# Shaping a minibinder against mosquito cryptochrome-1

The target was the photolyase/cryptochrome alpha/beta domain of cryptochrome-1 from *Anopheles gambiae*. The site combined a largely hydrophobic helical face, neighbouring strands and a loop with exposed backbone.

Target sequence: INNILWFRHGLRLHDNPSLLEALKSDCVNQSSEAVKLFPIFIFDGESAGTRIVGYNRMKFLLESLADLDRQFRDLGGQLLVFRGDSVTVLRRLFEELNIKKLCYEQDCEPIWKERDDAVAKLCRTMDVRCVENVSHTL

Starting binder, 87 residues: SKRMKRYLKDLKDFLEELGVDTSNEEELKEVLKELVSYLKEGDLEKGQKLMESFLKKHIPDFSKKTKNKMEDFVMMMMFLVMRDQNQ

Backbone model:
């Protein structure tokens, strides 16, 4: 079973409910089937600095992504990075990887609602389970 | 090299997305060499300024949307270059 963990913010492995959800098999009629996790980040022109002035914030993002990738590599995986419109990238991944579930942490800001609604619609259209988790507020 | 050929393909794909002519491969190789040099040093600012200058020569109406796409391309390239250096 192939699941995507879509990182937008919360670029961490610890205390990550979406990671835990992405590792679950949703098979009802069988014992656990092996899950293959595809952790991804998408440079979509919104998260990479279109709303942030200055190179320091961009460098902090790159450092976070590099650290996240290193943590996945220590576990035998890697962070997969893409560039482009999120719906377009995800549609291609769903088709090419036969994805069964998409997991991500909720973005509460109104600017992301249109994107996330479009992604949820894509998931319904392609029979991909879409699970949006609420992060812990600390 | 194999890495440089991969980066060149990434650059061509990005430029073609923007409608930029990619037939002058010598120009593309030269700008790519300089870009990768800055990114290996961790100099995101110089990398983005180089690509902005290059795109302004090829796109008469350089919009904010195009600038955002360029910034994303350079950030993605920096991620890949830095990861490749550590292998």
């Amino acid at each position: 079973i192939n699941n995507i963990l879509w990182f937008r913010h919360g670029l961490r492995l610890h205390d990550n409910p979406s990671l835990l959800e992405a590792l679950k098999s949703d098979c009802v009629n069988q014992s656990s089937e092996a899950v293959k996790l595809f952790p991804i980040f998408i440079f979509d022109g919104e998260s990479a600095g279109t709303r942030i002035v200055g190179y320091n914030r961009m460098k902090f993002l790159l450092e976070s992504l590099a650290d996240l990738d290193r943590q996945f590599r220590d576990l035998g995986g890697q962070l997969l990075v893409f560039r482009g419109d999120s719906v377009t990238v995800l549609r291609r991944l769903f088709e090419e990887l036969n994805i069964k579930k998409l997991c991500y942490e909720q973005d509460c800001e109104p600017i992301w609602k249109e994107r996330d609604d479009a992604v949820a619609k894509l998931c319904r259209t392609m029979d991909v389970r879409c699970v949006e988790n609420v992060s812990h507020t600390l | 090299s194999k890495r440089m050929k991969r980066y060149l393909k990434d650059l061509k794909d990005f430029l073609e997305e923007l409608g930029v002519d990619t037939s002058n491969e010598e120009e593309l190789k030269e700008v790519l060499k300089e870009l990768v040099s800055y990114l290996k040093e961790g100099d995101l600012e110089k990398g983005q300024k180089l690509m902005e200058s290059f795109l302004k020569k090829h796109i008469p109406d350089f919009s904010k949307k195009t600038k955002n796409k360029m910034e994303d391309f350079v950030m993605m390239m920096m991620f890949l270059v830095m990861r490749d250096q550590n292998q």

All structures and outcomes here were predicted computationally, so real binding may differ.

At the start, binder helix 4 lay across target F43, M58, L62, L65 and V81. Helix 3 met target Y55, and helix 1 met target R83. Each candidate carried changes to the binder and was compared with the best design up to that point, called the reference.

## The hydrophobic centre and the strand edge

The first candidate combined F73Q and M75I in helix 4. Binder F73 had only grazed target R83, whereas M75 had nestled among target F43, M58, L61 and L62. Predicted affinity was lower, and the starting design remained the reference. Q73 hydrogen-bonded to target R83, but I75 touched target T50 in place of the leucines, and binder L44 lost packing. The shorter, branched isoleucine may have fitted the centre less well than flexible methionine.

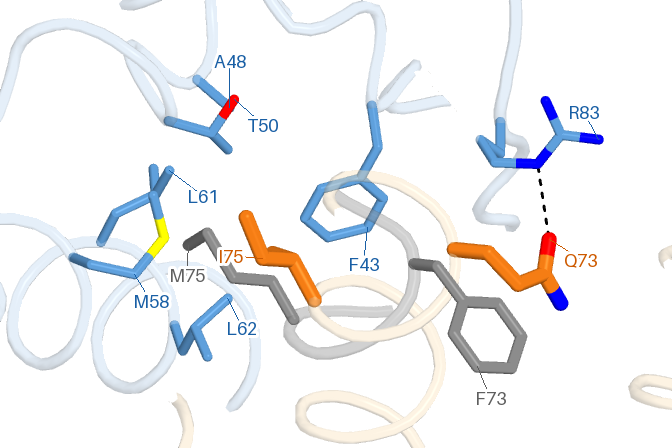
M75I and F73Q near target F43, M58, L62 and R83, with old side chains gray, new ones orange and target residues blue. These views use one predicted model apiece and draw its polar contacts as dashes; the discussion ignores those that don't recur across predictions.

Next came E17W in helix 1 and K64Q in helix 4. E17 had formed a salt bridge with target R83, while K64 had no lasting partner. This candidate outperformed the start in silico and became the reference. W17 lay against target R83 and G84, and binder D72 gained hydrogen bonds to the backbone of target E46 and S47. An aromatic ring can stack favorably on arginine, although the effects of the two changes were not separated.

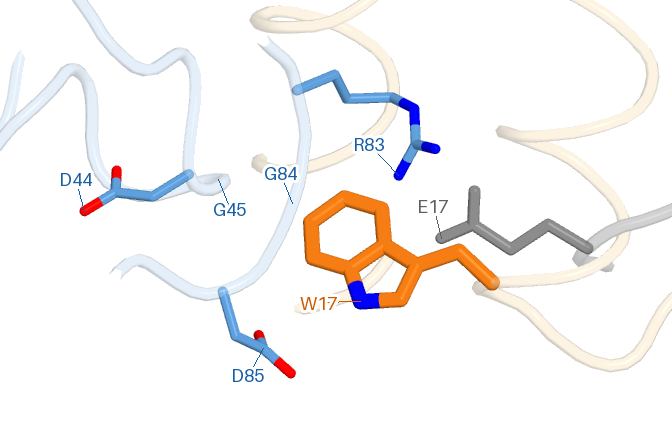
E17W beside target R83, G84 and D85.

E71M and L80Y altered helix 4 residues that had rested on target M58 and V81, respectively. Predicted affinity was about the same, so the pair was not retained. M71 still met target M58, and Y80 added a hydrogen bond to the backbone of target V81. Losses elsewhere, including the contact of binder L44 with target L62, may have offset that bond.

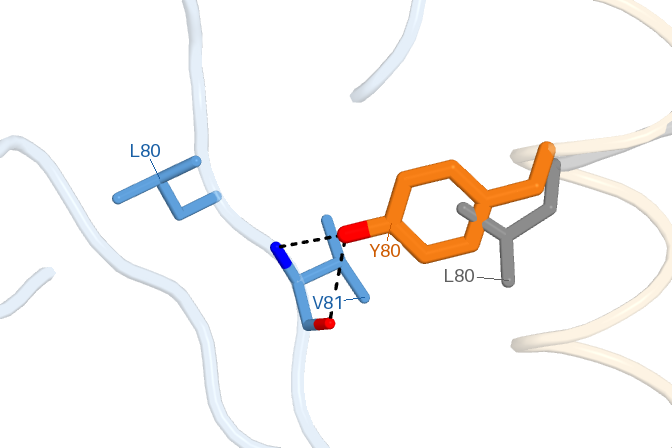
Binder L80Y beside target L80 and V81.

E71M then returned with W17D, which replaced the ring lying on target R83 and G84. The pair was predicted to boost binding, and both changes entered the reference. D17 formed a salt bridge with target R83, M71 kept the contact with target M58, and binder F73, M76 and F79 gained packing. A carboxylate plausibly suited the arginine, and methionine its nonpolar neighbour, but neither change could be credited alone.

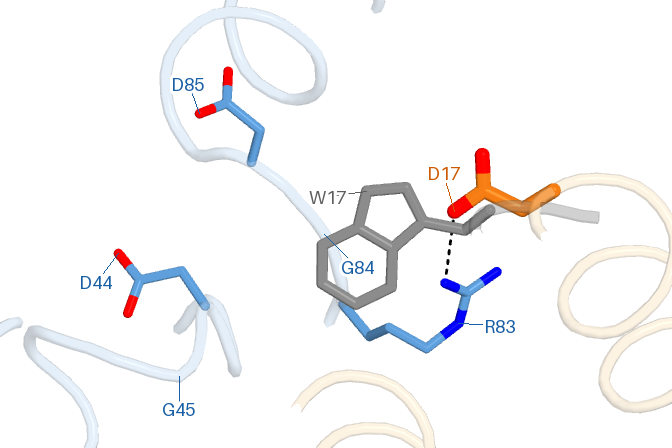
W17D with target R83, G84 and D85.

## Helices 3 and 4 across the site

Q48F removed a helix 3 glutamine that had hydrogen-bonded to target Y55, and R83K replaced a helix 4 arginine close to the like-charged target R73. Together they were expected to hurt binding and were dropped. F48 lay on target M58 instead, while K83 paired with target D69 and hydrogen-bonded to target Q78. Losing the glutamine's bond, or the contact of binder L80 with target V81, may have outweighed these gains.

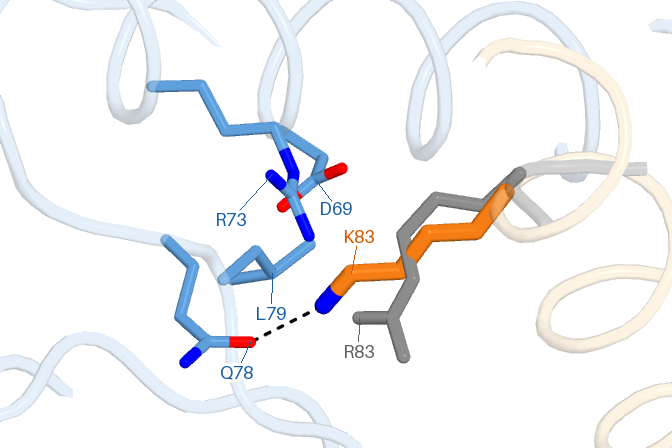
Binder R83K among target D69, R73, Q78 and L79.

Another candidate joined D72Y with R83E. Binder D72 had touched target F43, D44 and R83 and bonded to the backbone of target G45, while binder R83 had sat near target R73. Predicted affinity was far lower, and the reference stood. The binder adopted a different pose, with Y72 against target L65, A66 and D69. A bulky ring probably could not replace aspartate at the loop, and the charge reversal may also have disfavored the original placement near acidic target D69.

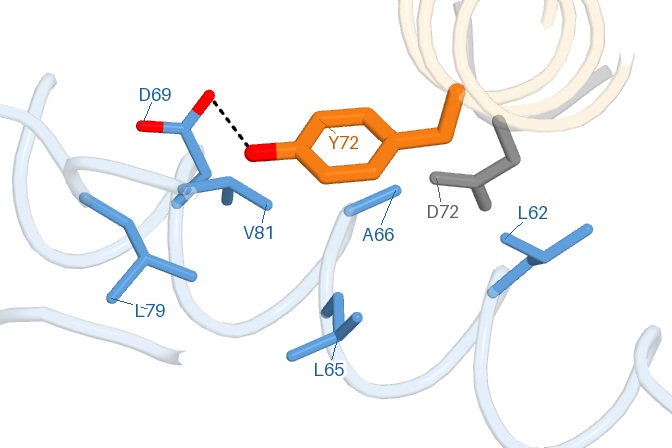
D72Y near target L65, A66 and D69, with the old binder laid onto the new pose.

M71I and F79W changed residues that had touched, respectively, target M58 and a patch of target L65, D69, L79 and V81. The candidate underperformed in silico and was set aside. I71 stayed on target M58, while W79 reached target A66 but left target L79. Binder D17 also lost its salt bridge, suggesting that the larger ring or the branched isoleucine had shifted the fit.

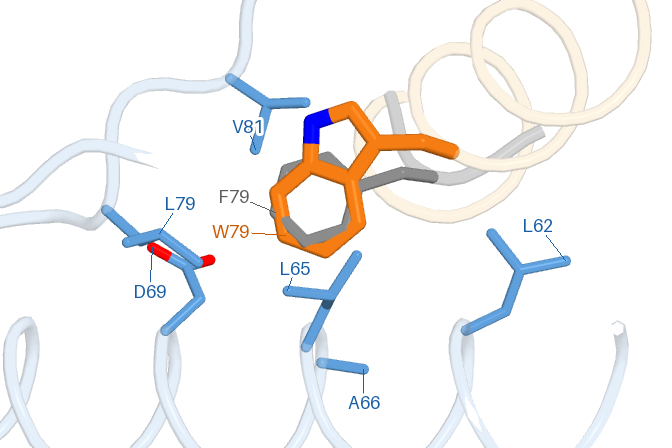
F79W among target L65, A66, D69, L79 and V81.

M78T shortened a helix 4 side chain resting on target L62, and Q87W enlarged the terminal residue, which had no regular partner. Predicted binding hardly moved, and neither was kept. T78 still reached target L62, and W87 found no stable contact. Extra hydrophobic bulk apparently offered little with nothing to lie against.

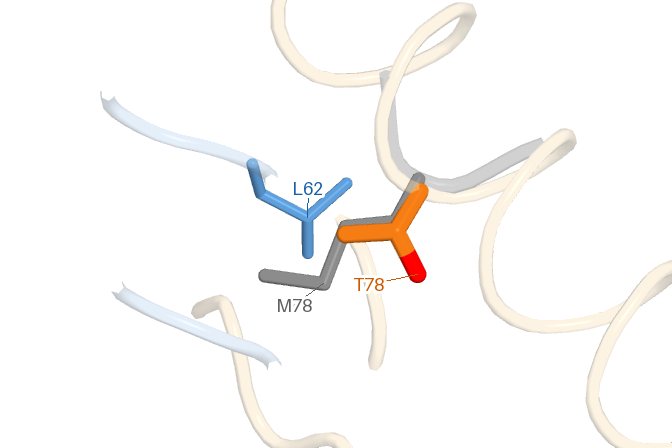
M78T beside target L62.

Q48M was paired with M75A. Q48 had bonded to target Y55, and M75 had contacted target F43, M58 and L62. These changes were predicted to diminish binding and were discarded. M48 touched target Y55 without a hydrogen bond, and A75 no longer reached target L62. As with isoleucine, a shorter residue at binder position 75 may have left the centre underfilled.

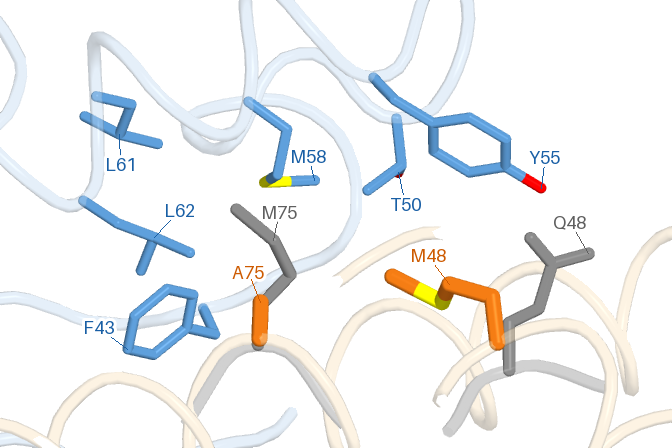
M75A and Q48M near target F43, Y55, M58 and L62.

## The strand around target V81

L80Y, at the leucine touching target V81, was tried again with E30K, at a helix 2 position lacking any persistent target contact. Predicted affinity was slightly higher, and this candidate became the reference. Y80 again bonded to the backbone of target V81, while K30 found no partner. Binder R83 regained a salt bridge with target D69 and a bond to the backbone of target L79. These polar contacts may explain the gain, though tyrosine had brought no net benefit in its earlier pairing.

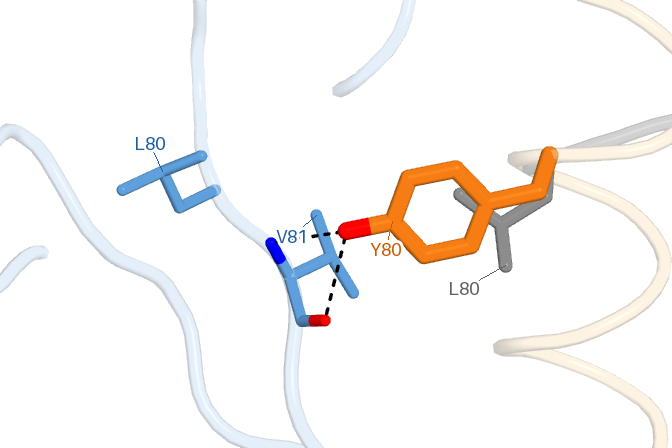
Binder L80Y with target L80 and V81.

D17S and Y80V replaced the aspartate paired with target R83 and the tyrosine bonded to target V81. This candidate underperformed by a wide margin in silico and was not adopted. S17 and V80 only brushed their former partners. Giving up polar contacts at both places along the strand probably accounted for the drop.

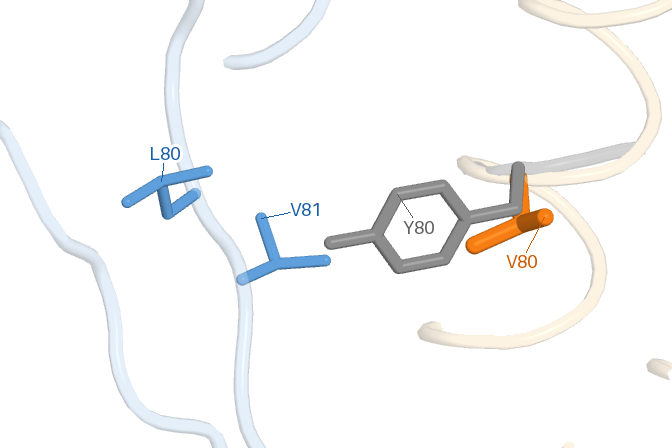
Y80V beside target L80 and V81.

Y80V was also combined with M76Y, at a helix 4 methionine lying against target F43, F82 and R83. The combination was expected to hurt binding, leaving the reference unchanged. Y76 kept those partners and added target V81, but V80 made no sustained contact, and binder R83 lost its salt bridge. Valine was probably too short to stand in for tyrosine.

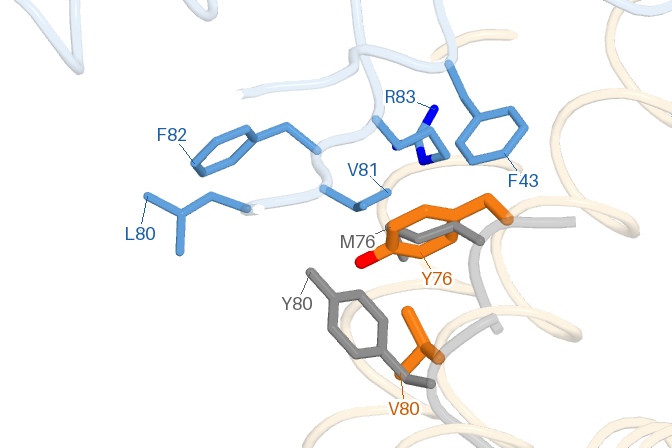
M76Y and Y80V near target F43, V81, F82 and R83.

Y80K put lysine in place of the same backbone-bonding tyrosine, alongside S63N at a loop residue with no steady partner. Predicted affinity was lower, and both changes were dropped. K80 lay against target V81 without the hydrogen bond, and binder R83 again parted from target D69. Reach alone seemed insufficient at this position.

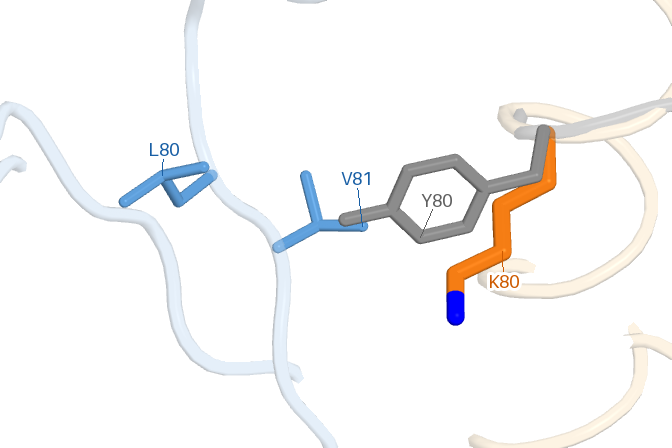
Y80K beside target L80 and V81.

D17K reversed the charge facing target R83, while M76Y again replaced the methionine on target F43, F82 and R83. The candidate roughly matched the reference in silico and did not replace it. K17 lost contact, and Y76 added target V81. Binder D13 took over the salt bridge with target R83, which may have cushioned the reversal. The result also pointed to Y80V as the likelier liability in its pairing with M76Y.

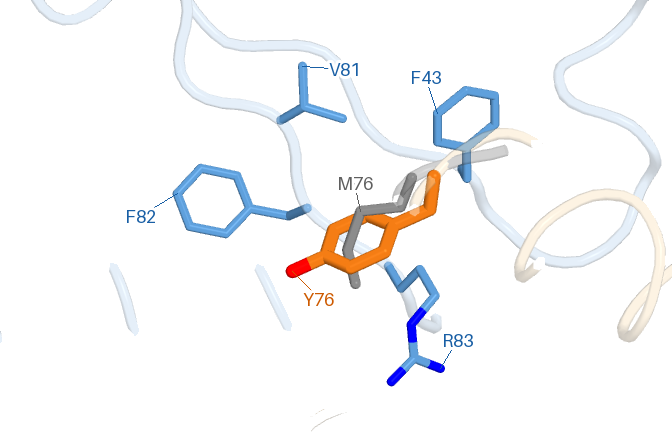
M76Y among target F43, V81, F82 and R83.

## The helical face and its borders

In helix 4, N68L changed a residue that had skimmed target G45, and F79V removed the ring lying on target L65, D69, L79 and V81. The pair was predicted to diminish binding greatly and was rejected. The binder could not be placed with confidence, so no new contacts could be read. Loss of the ring's broad packing was a plausible cause, though N68L may have contributed.

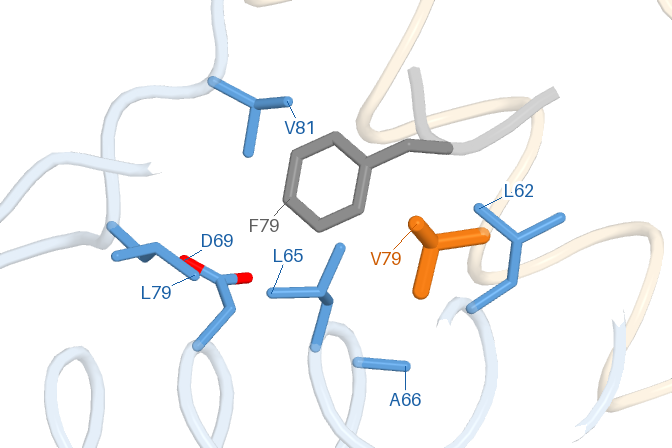
F79V with target L65, D69, L79 and V81.

D17S and Y80L revisited the side chains bonded to target R83 and V81. With lower predicted affinity, this candidate was not carried forward. S17 and L80 made only glancing contacts, and binder R83 lost its pairing with target D69. The decline was smaller than with D17S and Y80V, perhaps because leucine suits a helix better than valine does.

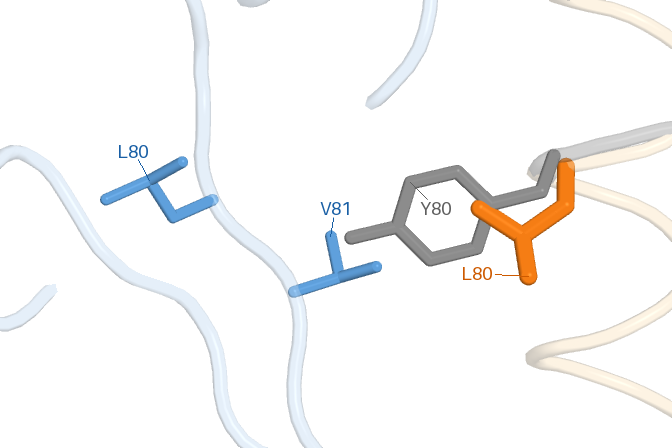
Binder Y80L beside target L80 and V81.

Q48M, at the glutamine bonded to target Y55, was combined with K69A, at a helix 4 residue without a consistent partner. Predicted affinity was essentially unchanged, and the reference was retained. M48 still lay against target Y55, so the hydrogen bond appeared dispensable. By inference, M75A had been the more damaging change in the earlier Q48M candidate.

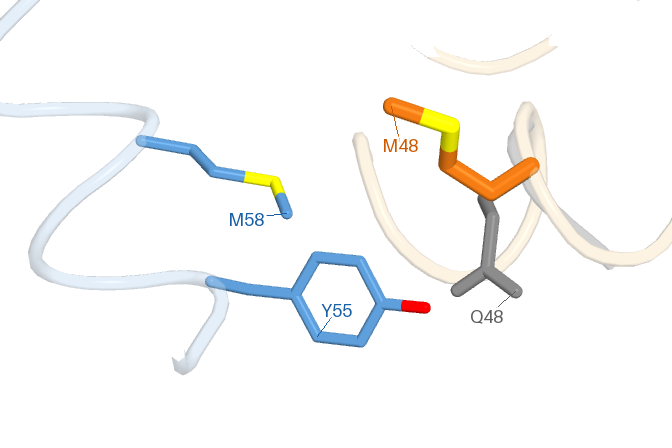
Q48M near target Y55 and M58.

## The whole interface

The best design carried E17D, E30K, K64Q, E71M and L80Y. It far outperformed the start in silico, and its interface was modelled with confidence.

Final binder sequence: SKRMKRYLKDLKDFLEDLGVDTSNEEELKKVLKELVSYLKEGDLEKGQKLMESFLKKHIPDFSQKTKNKMMDFVMMMMFYVMRDQNQ

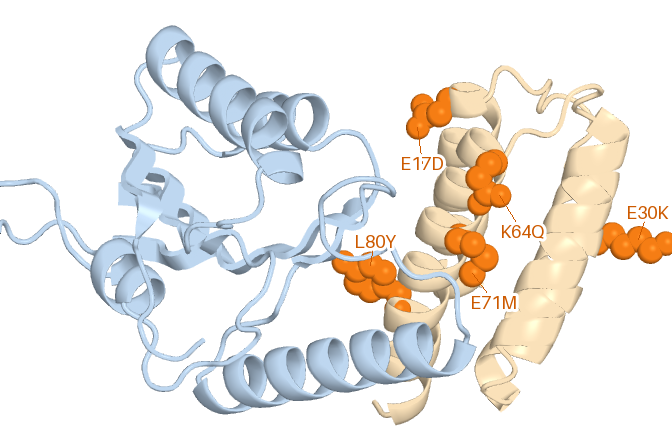
The final complex, with the target pale blue, the binder pale orange and side chains that differ from the start as orange spheres.

The predictions favored a hydrophobic helix 4 with closely fitted side chains: binder M75 reaching target F43, M58 and L62, and binder F79 covering target L65 and V81. Candidates with shorter residues at 75, or a larger or smaller one at 79, fared worse. Binder M71 lay on target M58, and nearby binder positions seemed more tolerant, accepting tyrosine at 76, threonine at 78 and methionine at 48.

Around that centre, the predictions favored polar anchors. These were an acidic helix 1 residue facing target R83, binder D72 at the backbone of target G45, binder Y80 at the backbone of target V81, and binder R83 facing target D69. They argued against valine, leucine or lysine in place of binder Y80, and against combining a bulky residue at binder position 72 with an acid at 83. Because changes came in pairs, most of these single-position preferences remained inferences.